A glutamate on one of the target's helices marks the site, lying beside a run of hydrophobic side chains and offering a binder both its charge and its backbone. The target is a hemerythrin-like domain-containing protein from Pontibacterium, or possibly one domain of it, and the binder is a 68-residue minibinder that meets it with two helices and their adjoining loops. Every structure and outcome described here is computed by a model, and none is measured.

The target sequence is: MASLSDDSLTHYWQQVRDTFAEELYTHFLQEEEGFGAVLEGGLKQRFLSDHVQLRDLLQKTDRASILLFAECLKAHVRFEERELFGWLEQHHSRLLAEAFISHS

The starting binder is: QRRRRRRFKRWLLFFAQQMLKTGGGNAEEVIKRAIKMVKAIFGLISLVDDDDDAEEAAAAIEAALLQQ

Structure prediction before any mutation:
Amino acid sequence: MASLSDDSLTHYWQQVRDTFAEELYTHFLQEEEGFGAVLEGGLKQRFLSDHVQLRDLLQKTDRASILLFAECLKAHVRFEERELFGWLEQHHSRLLAEAFISHS
Amino acid sequence: QRRRRRRFKRWLLFFAQQMLKTGGGNAEEVIKRAIKMVKAIFGLISLVDDDDDAEEAAAAIEAALLQQ
């Protein structure tokens, strides 16, 4: 899995973007609208800069950029689960709870 | 590898639930798209990580969404 040819990786990446890019952009925008006003300081800076970086990398097609996107996405997901959600749980718990269960 | 099948599960569920809340079409179609998205995210992360939990995580997310 980790060692795809350049042709196979590019083909995979095109399929990922076709399936995923619109949903990811929408997700980032909704997080920014939902959480952006309450986030502060370094937490907000990291939250927003990760989104900018991921959106930029999503547009690229070279191997190095694809692998960097995967690394940045992994780090961003860990940031949200370990730091962002915890902070929101302590300071804005109703806002976070609504984000996870409001569709029901 | 402790709790590897729970890695990213909270974020992935959050993402999938957002899709269900804002998605067009019926819930079954949105759930199918969400499962496809979960598998795509796991595929991306596996490029830089050797864990192979995508099918298990997708099944868990699908079950959670169907309870909604």

That glutamate is the target's E81. Each step mutates the binder and is judged against the running best, initially the starting design.

The first step pairs F15W with V48P. In helix 1, F15 lies against the target's F20, E23, L24 and H27, while V48 in helix 2 rests on target A70 and E71. The binder's predicted grip is greatly loosened, and the starting design stays. The variant cannot be placed with confidence. Tryptophan may be too bulky here, or proline may distort the end of helix 2.

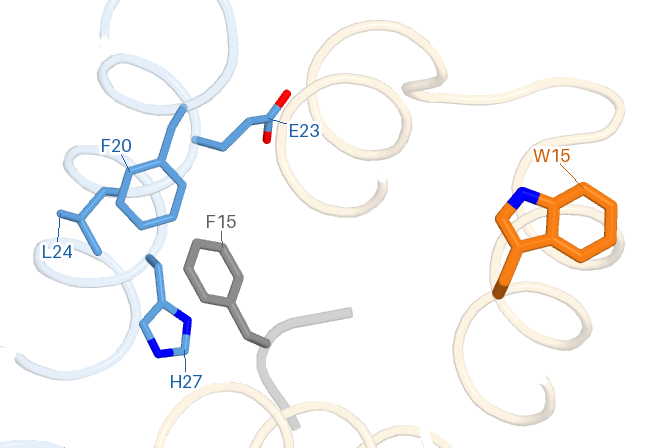
F15W overlaid on the earlier pose near target F20, E23, L24 and H27, with the old side chain gray, the new one orange and target residues blue. These views use one predicted model apiece and draw its polar contacts as dashes; a bond that most other predictions lack is treated as absent in the text.

Next come W11P and F15L. Near the start of helix 1, W11 covers the target's V77, E80 and E81 and hydrogen-bonds to both glutamates, while F15 sits as before. The mutations boost predicted affinity, and both are carried forward. P11 gives up those hydrogen bonds but keeps the packing and adds target F85, whereas L15 touches only target H27. Binder R10 gains a salt bridge and a further hydrogen bond to target E81, and binder L12 reaches target V77. Proline suits a helix's first turn, and the smaller side chains may let the helix settle more closely.

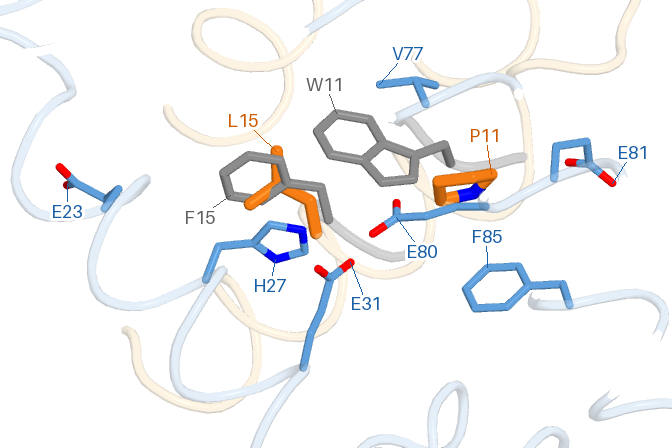
W11P and F15L with target H27, V77, E80, E81 and F85.

F14D and I45D then replace two hydrophobic residues. F14 nestles among the target's H27, E31, F35, A99 and F100, and I45 in helix 2 touches target L73 and K74. The variant looks, in prediction, like a far worse binder than the running best, and no reliable complex emerges. Burying a carboxylate is costly, probably all the more so beside target E31.

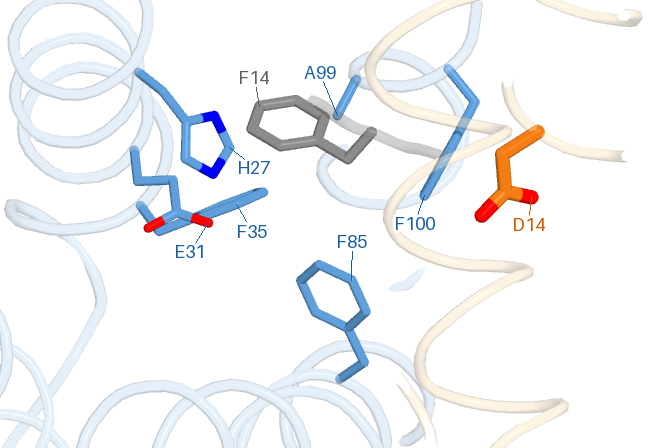
F14D overlaid on the earlier pose near target H27, E31, F35 and F100.

The following step combines L44S with D49E. L44 anchors helix 2 against the target's W13, F69 and L73, and D49 in the loop beyond forms a salt bridge with target K74. The predicted call is far worse, with the binder's position left uncertain. Glutamate preserves the charge, so suspicion falls on serine, which is too small and polar to cover an aromatic patch, although neither mutation is tried alone.

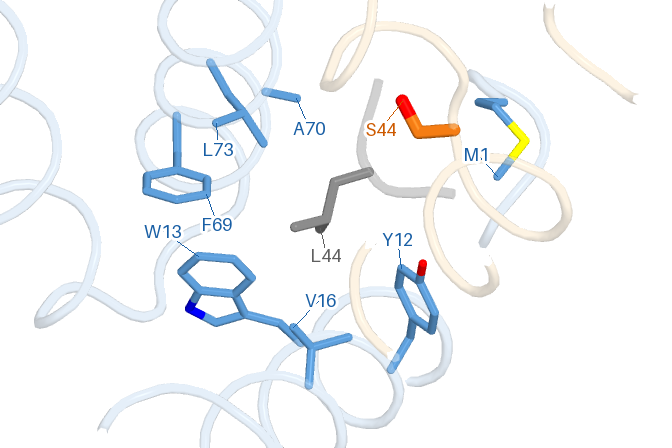
L44S overlaid on the earlier pose near target W13, F69 and L73.

The binder is next altered by P11Y and L15H, where P11 rests on the target's V77, E80, E81 and F85 and L15 on target H27. Its modelled grip is much weakened, and no dependable pose is found. Size alone is a poor explanation, since the starting design accommodates large rings at both positions. The loss of proline's rigidity, or a more polar residue at 15, may be responsible.

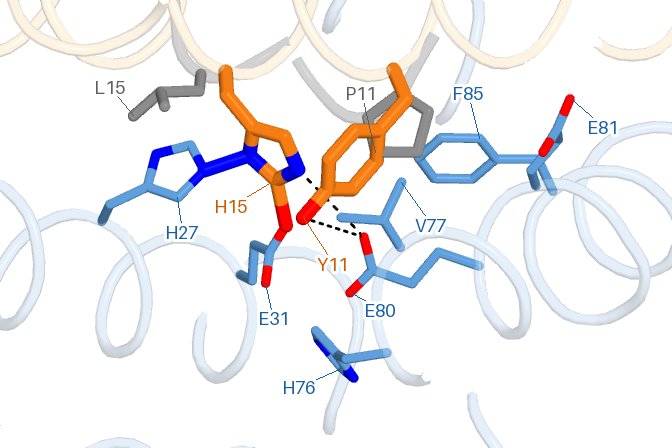
P11Y and L15H with target H27, V77, E80, E81 and F85.

F14L and M37V follow. F14 occupies the pocket around the target's H27, F35 and F100, and M37 in helix 2 lies on target F20, E23 and L24. These mutations raise predicted affinity and join the running best. L14 keeps the pocket's hydrophobic contacts while withdrawing from target E31, and V37 trades target L24 for T19. Binder Q18 gains a hydrogen bond to target H27 and binder K21 one to the backbone of target A99, though binder R33 loses its salt bridge to target E23. Smaller residues that remain hydrophobic seem to let their polar neighbours engage.

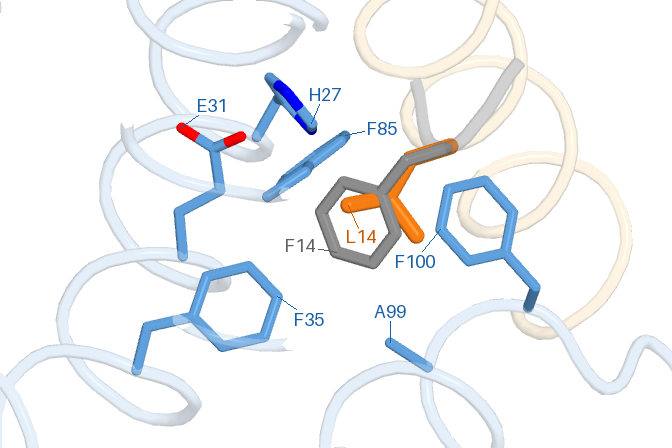
F14L with target H27, E31, F35, A99 and F100.

The next pair is M19K and R33P. In helix 1, M19 touches the target's E23, and in helix 2, R33 hydrogen-bonds to the backbone of target T19. The variant is predicted to bind far more poorly than the running best, and its placement is unreliable. Lysine might have paired with the glutamate, but proline cannot donate a hydrogen bond and is likely to disrupt the helix.

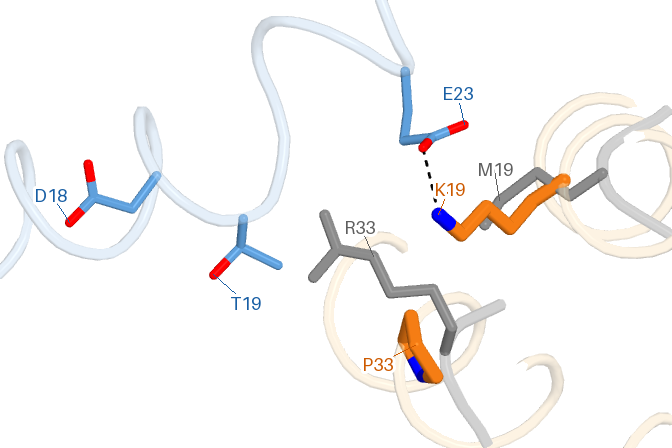
R33P and M19K with target D18, T19 and E23.

F8L and L12N act on either side of the start of helix 1. F8, in the loop, spreads over the target's K74, V77 and R78, and L12 shares target V77. The computed verdict is far worse, with no trustworthy arrangement of the two chains. A smaller residue at 8 and a polar one at 12 plausibly strip that valine of its hydrophobic cover.

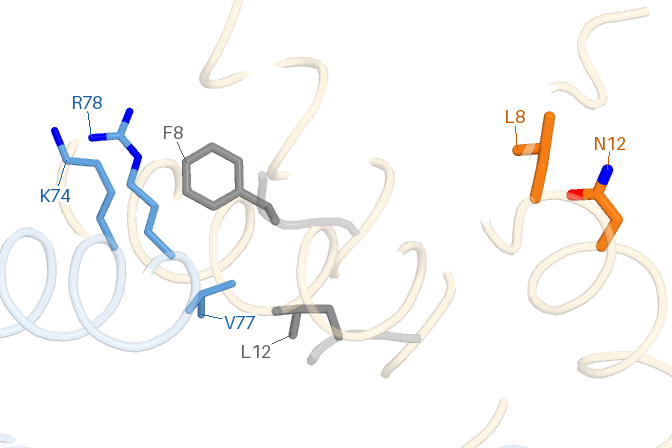
L12N and F8L overlaid on the earlier pose near target K74, V77 and R78.

The binder then receives Q18L and R33E. Q18 hydrogen-bonds to the target's H27 and touches target Q30, while R33 bonds to the backbone of target T19. Its expected hold slackens greatly, and the model finds no convincing pose. Leucine cannot replace the amide's hydrogen bond, and glutamate brings negative charge near target E23, so either could be the cause.

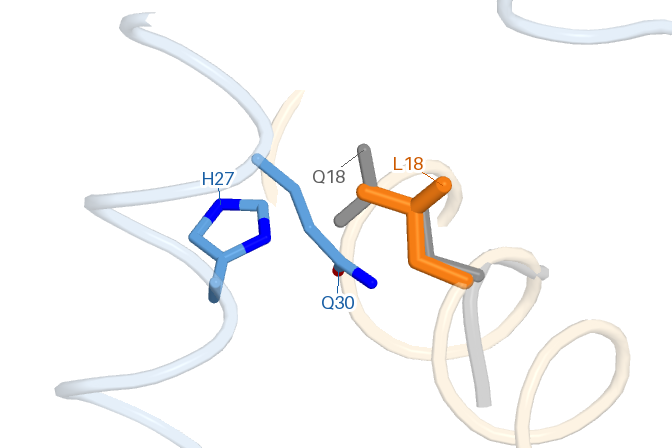
Q18L with target H27 and Q30.

R10N is then tried with R33Y. R10 lies along the target's F85 and F100, hydrogen-bonds to target E81 and forms salt bridges with target E81 and E89; R33 again contacts target T19. The mutations severely compromise predicted affinity, leaving the binding mode unresolved. Asparagine has neither the reach nor the charge to span the two glutamates, a likely cost that cannot be separated from the tyrosine's.

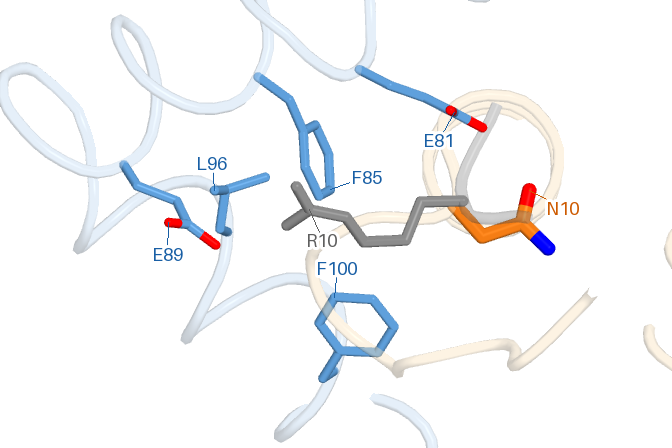
R10N with target E81, F85, E89 and F100.

F8Y, R10F and P11A arrive together. F8 covers the target's K74, V77 and R78, R10 links target E81 and E89, and P11 rests on target V77, E80, E81 and F85. The variant looks like a far worse binder than the running best, though the model still places it. Y8 hydrogen-bonds to target R78 but leaves K74, and A11 gains a backbone hydrogen bond to target E81 but leaves V77. F10 keeps the packing and loses the salt bridges, which suggests that hydrophobic contact cannot stand in for charge here.

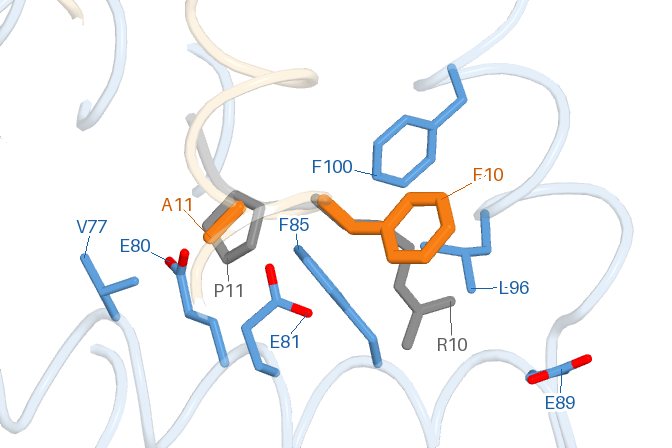
R10F and P11A with target V77, E81, F85, E89 and F100.

L14N and L15S change adjacent leucines. L14 sits among the target's H27, F35, A99 and F100, and L15 also touches target H27. The predicted call is far worse, and the binder has no well-defined position. Both replacements are polar and favor helix less than leucine does, so the pocket and the helix may suffer together.

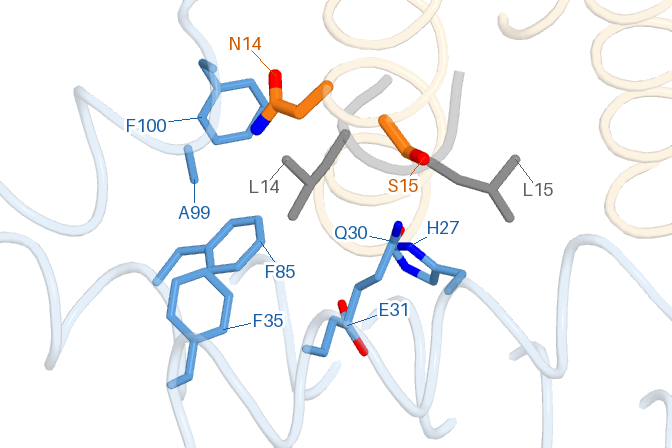
L14N and L15S overlaid on the earlier pose near target H27, F35, A99 and F100.

Helix 2 is next altered by G43R and L44R. Both original residues hydrogen-bond through their backbones to the target's Y12, and L44 also lies on target W13, F20, F69 and A70. The predicted grip is drastically loosened, with no credible complex. Long, charged side chains probably crowd this surface, and the result agrees with the earlier serine variant in suggesting that position 44 needs a hydrophobe.

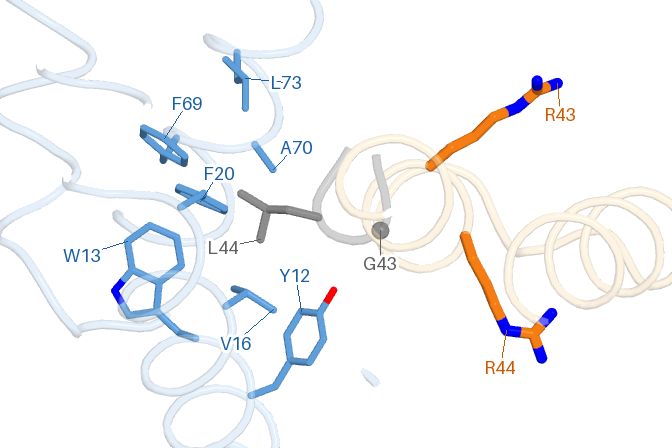
L44R and G43R overlaid on the earlier pose near target Y12, W13, F20 and F69.

Another step combines R10H, P11R and V37N. R10 and P11 meet the target around E81 and F85, and V37 touches target T19, F20 and E23. The mutations sharply reduce computed affinity, and the pose becomes uncertain. Histidine is short and mostly neutral, and moving the arginine along by one residue does not appear to compensate. Asparagine is also a poor partner for target F20.

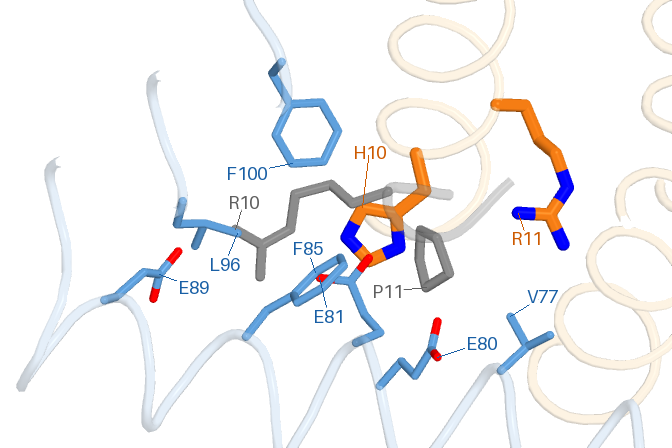
P11R and R10H overlaid on the earlier pose near target E80, E81, F85 and E89.

R6S, F8Y and T22R come next. In the loop, R6 only grazes the target's E81 and F8 covers target K74, V77 and R78, while T22 in helix 1 scarcely reaches target Q30. The variant is predicted to be a better binder than the running best and replaces it. S6 remains peripheral, and Y8 keeps the ring's contacts while hydrogen-bonding to target R78. R22 forms a salt bridge with target E23, lies on T26 and hydrogen-bonds to Q30. Binder R5 and R33 also gain salt bridges, to target E89 and E23 respectively. Added polar contacts plausibly explain the gain, and the earlier setback involving F8Y now seems more likely due to R10F or P11A.

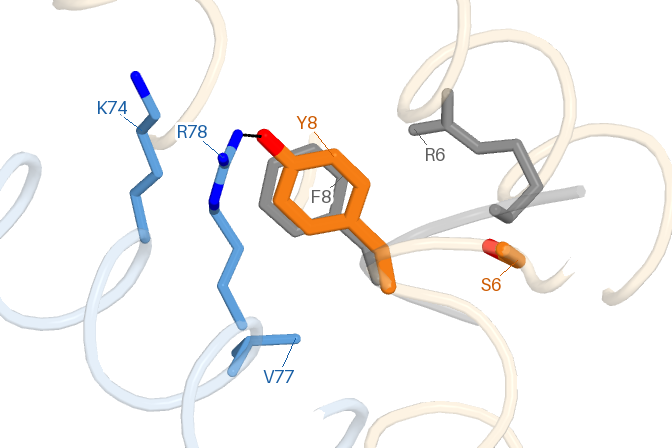
F8Y and R6S with target K74, V77 and R78.

L15A is then paired with K21Q. L15 touches the target's H27, while K21 hydrogen-bonds to the backbone of target A99 and I101 and lies along target S102 and H103. The modelled verdict is far worse. A15 still touches the histidine, but Q21 makes no lasting contact. Binder L14 also loses target H27, and binder R5 its salt bridge. The lysine's length and charge probably secure the target's C-terminal tail, although the smaller residue at 15 may share the blame.

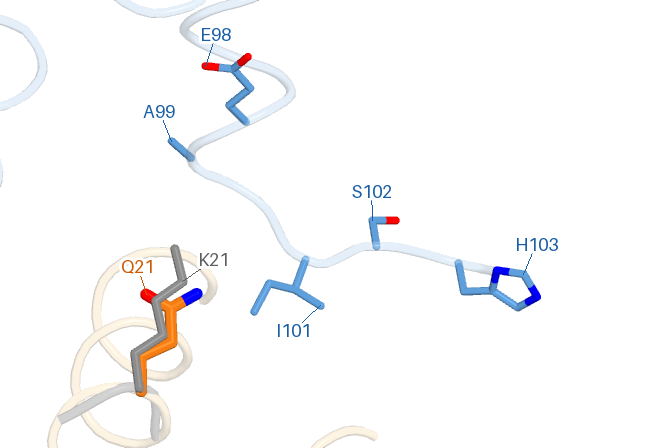
K21Q with target A99, I101, S102 and H103.

The best design overall carries R6S, F8Y, W11P, F14L, F15L, T22R and M37V. It is predicted to bind far better than the starting design, with a confidently modelled interface.

Its sequence is: QRRRRSRYKRPLLLLAQQMLKRGGGNAEEVIKRAIKVVKAIFGLISLVDDDDDAEEAAAAIEAALLQQ

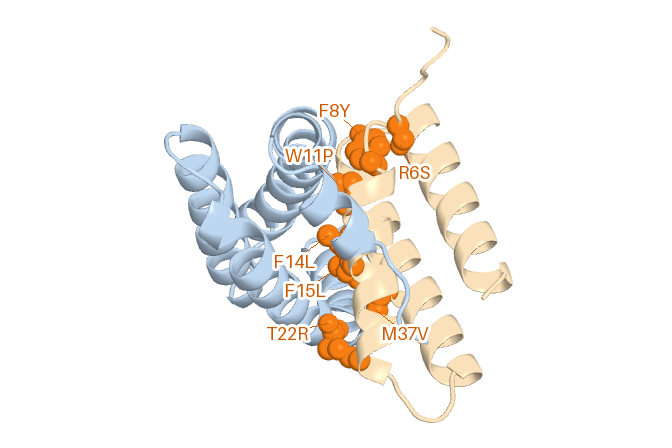
The final complex, with the target pale blue, the binder pale orange and side chains that differ from the start as orange spheres.

Because mutations always come in groups, the preferences of individual positions remain inferences. The predictions favor a hydrophobic centre of moderately sized side chains: proline at binder position 11 against target V77 and F85, leucine at 14 between target F35 and F100, leucine at 15 on target H27, valine at 37 on target F20, and leucine at 44 on target W13 and F69. An aromatic ring at 8, together with leucine at 12, covers target V77.

Around this centre they favor long polar side chains matched to the target: arginine at 10 for target E81 and E89, glutamine at 18 for target H27, lysine at 21 for the backbone of the target's tail, and arginines at 22 and 33 for target E23. They disfavor polar or charged residues at the hydrophobic positions, shorter or neutral replacements for binder R10 and K21, and proline in helix 2.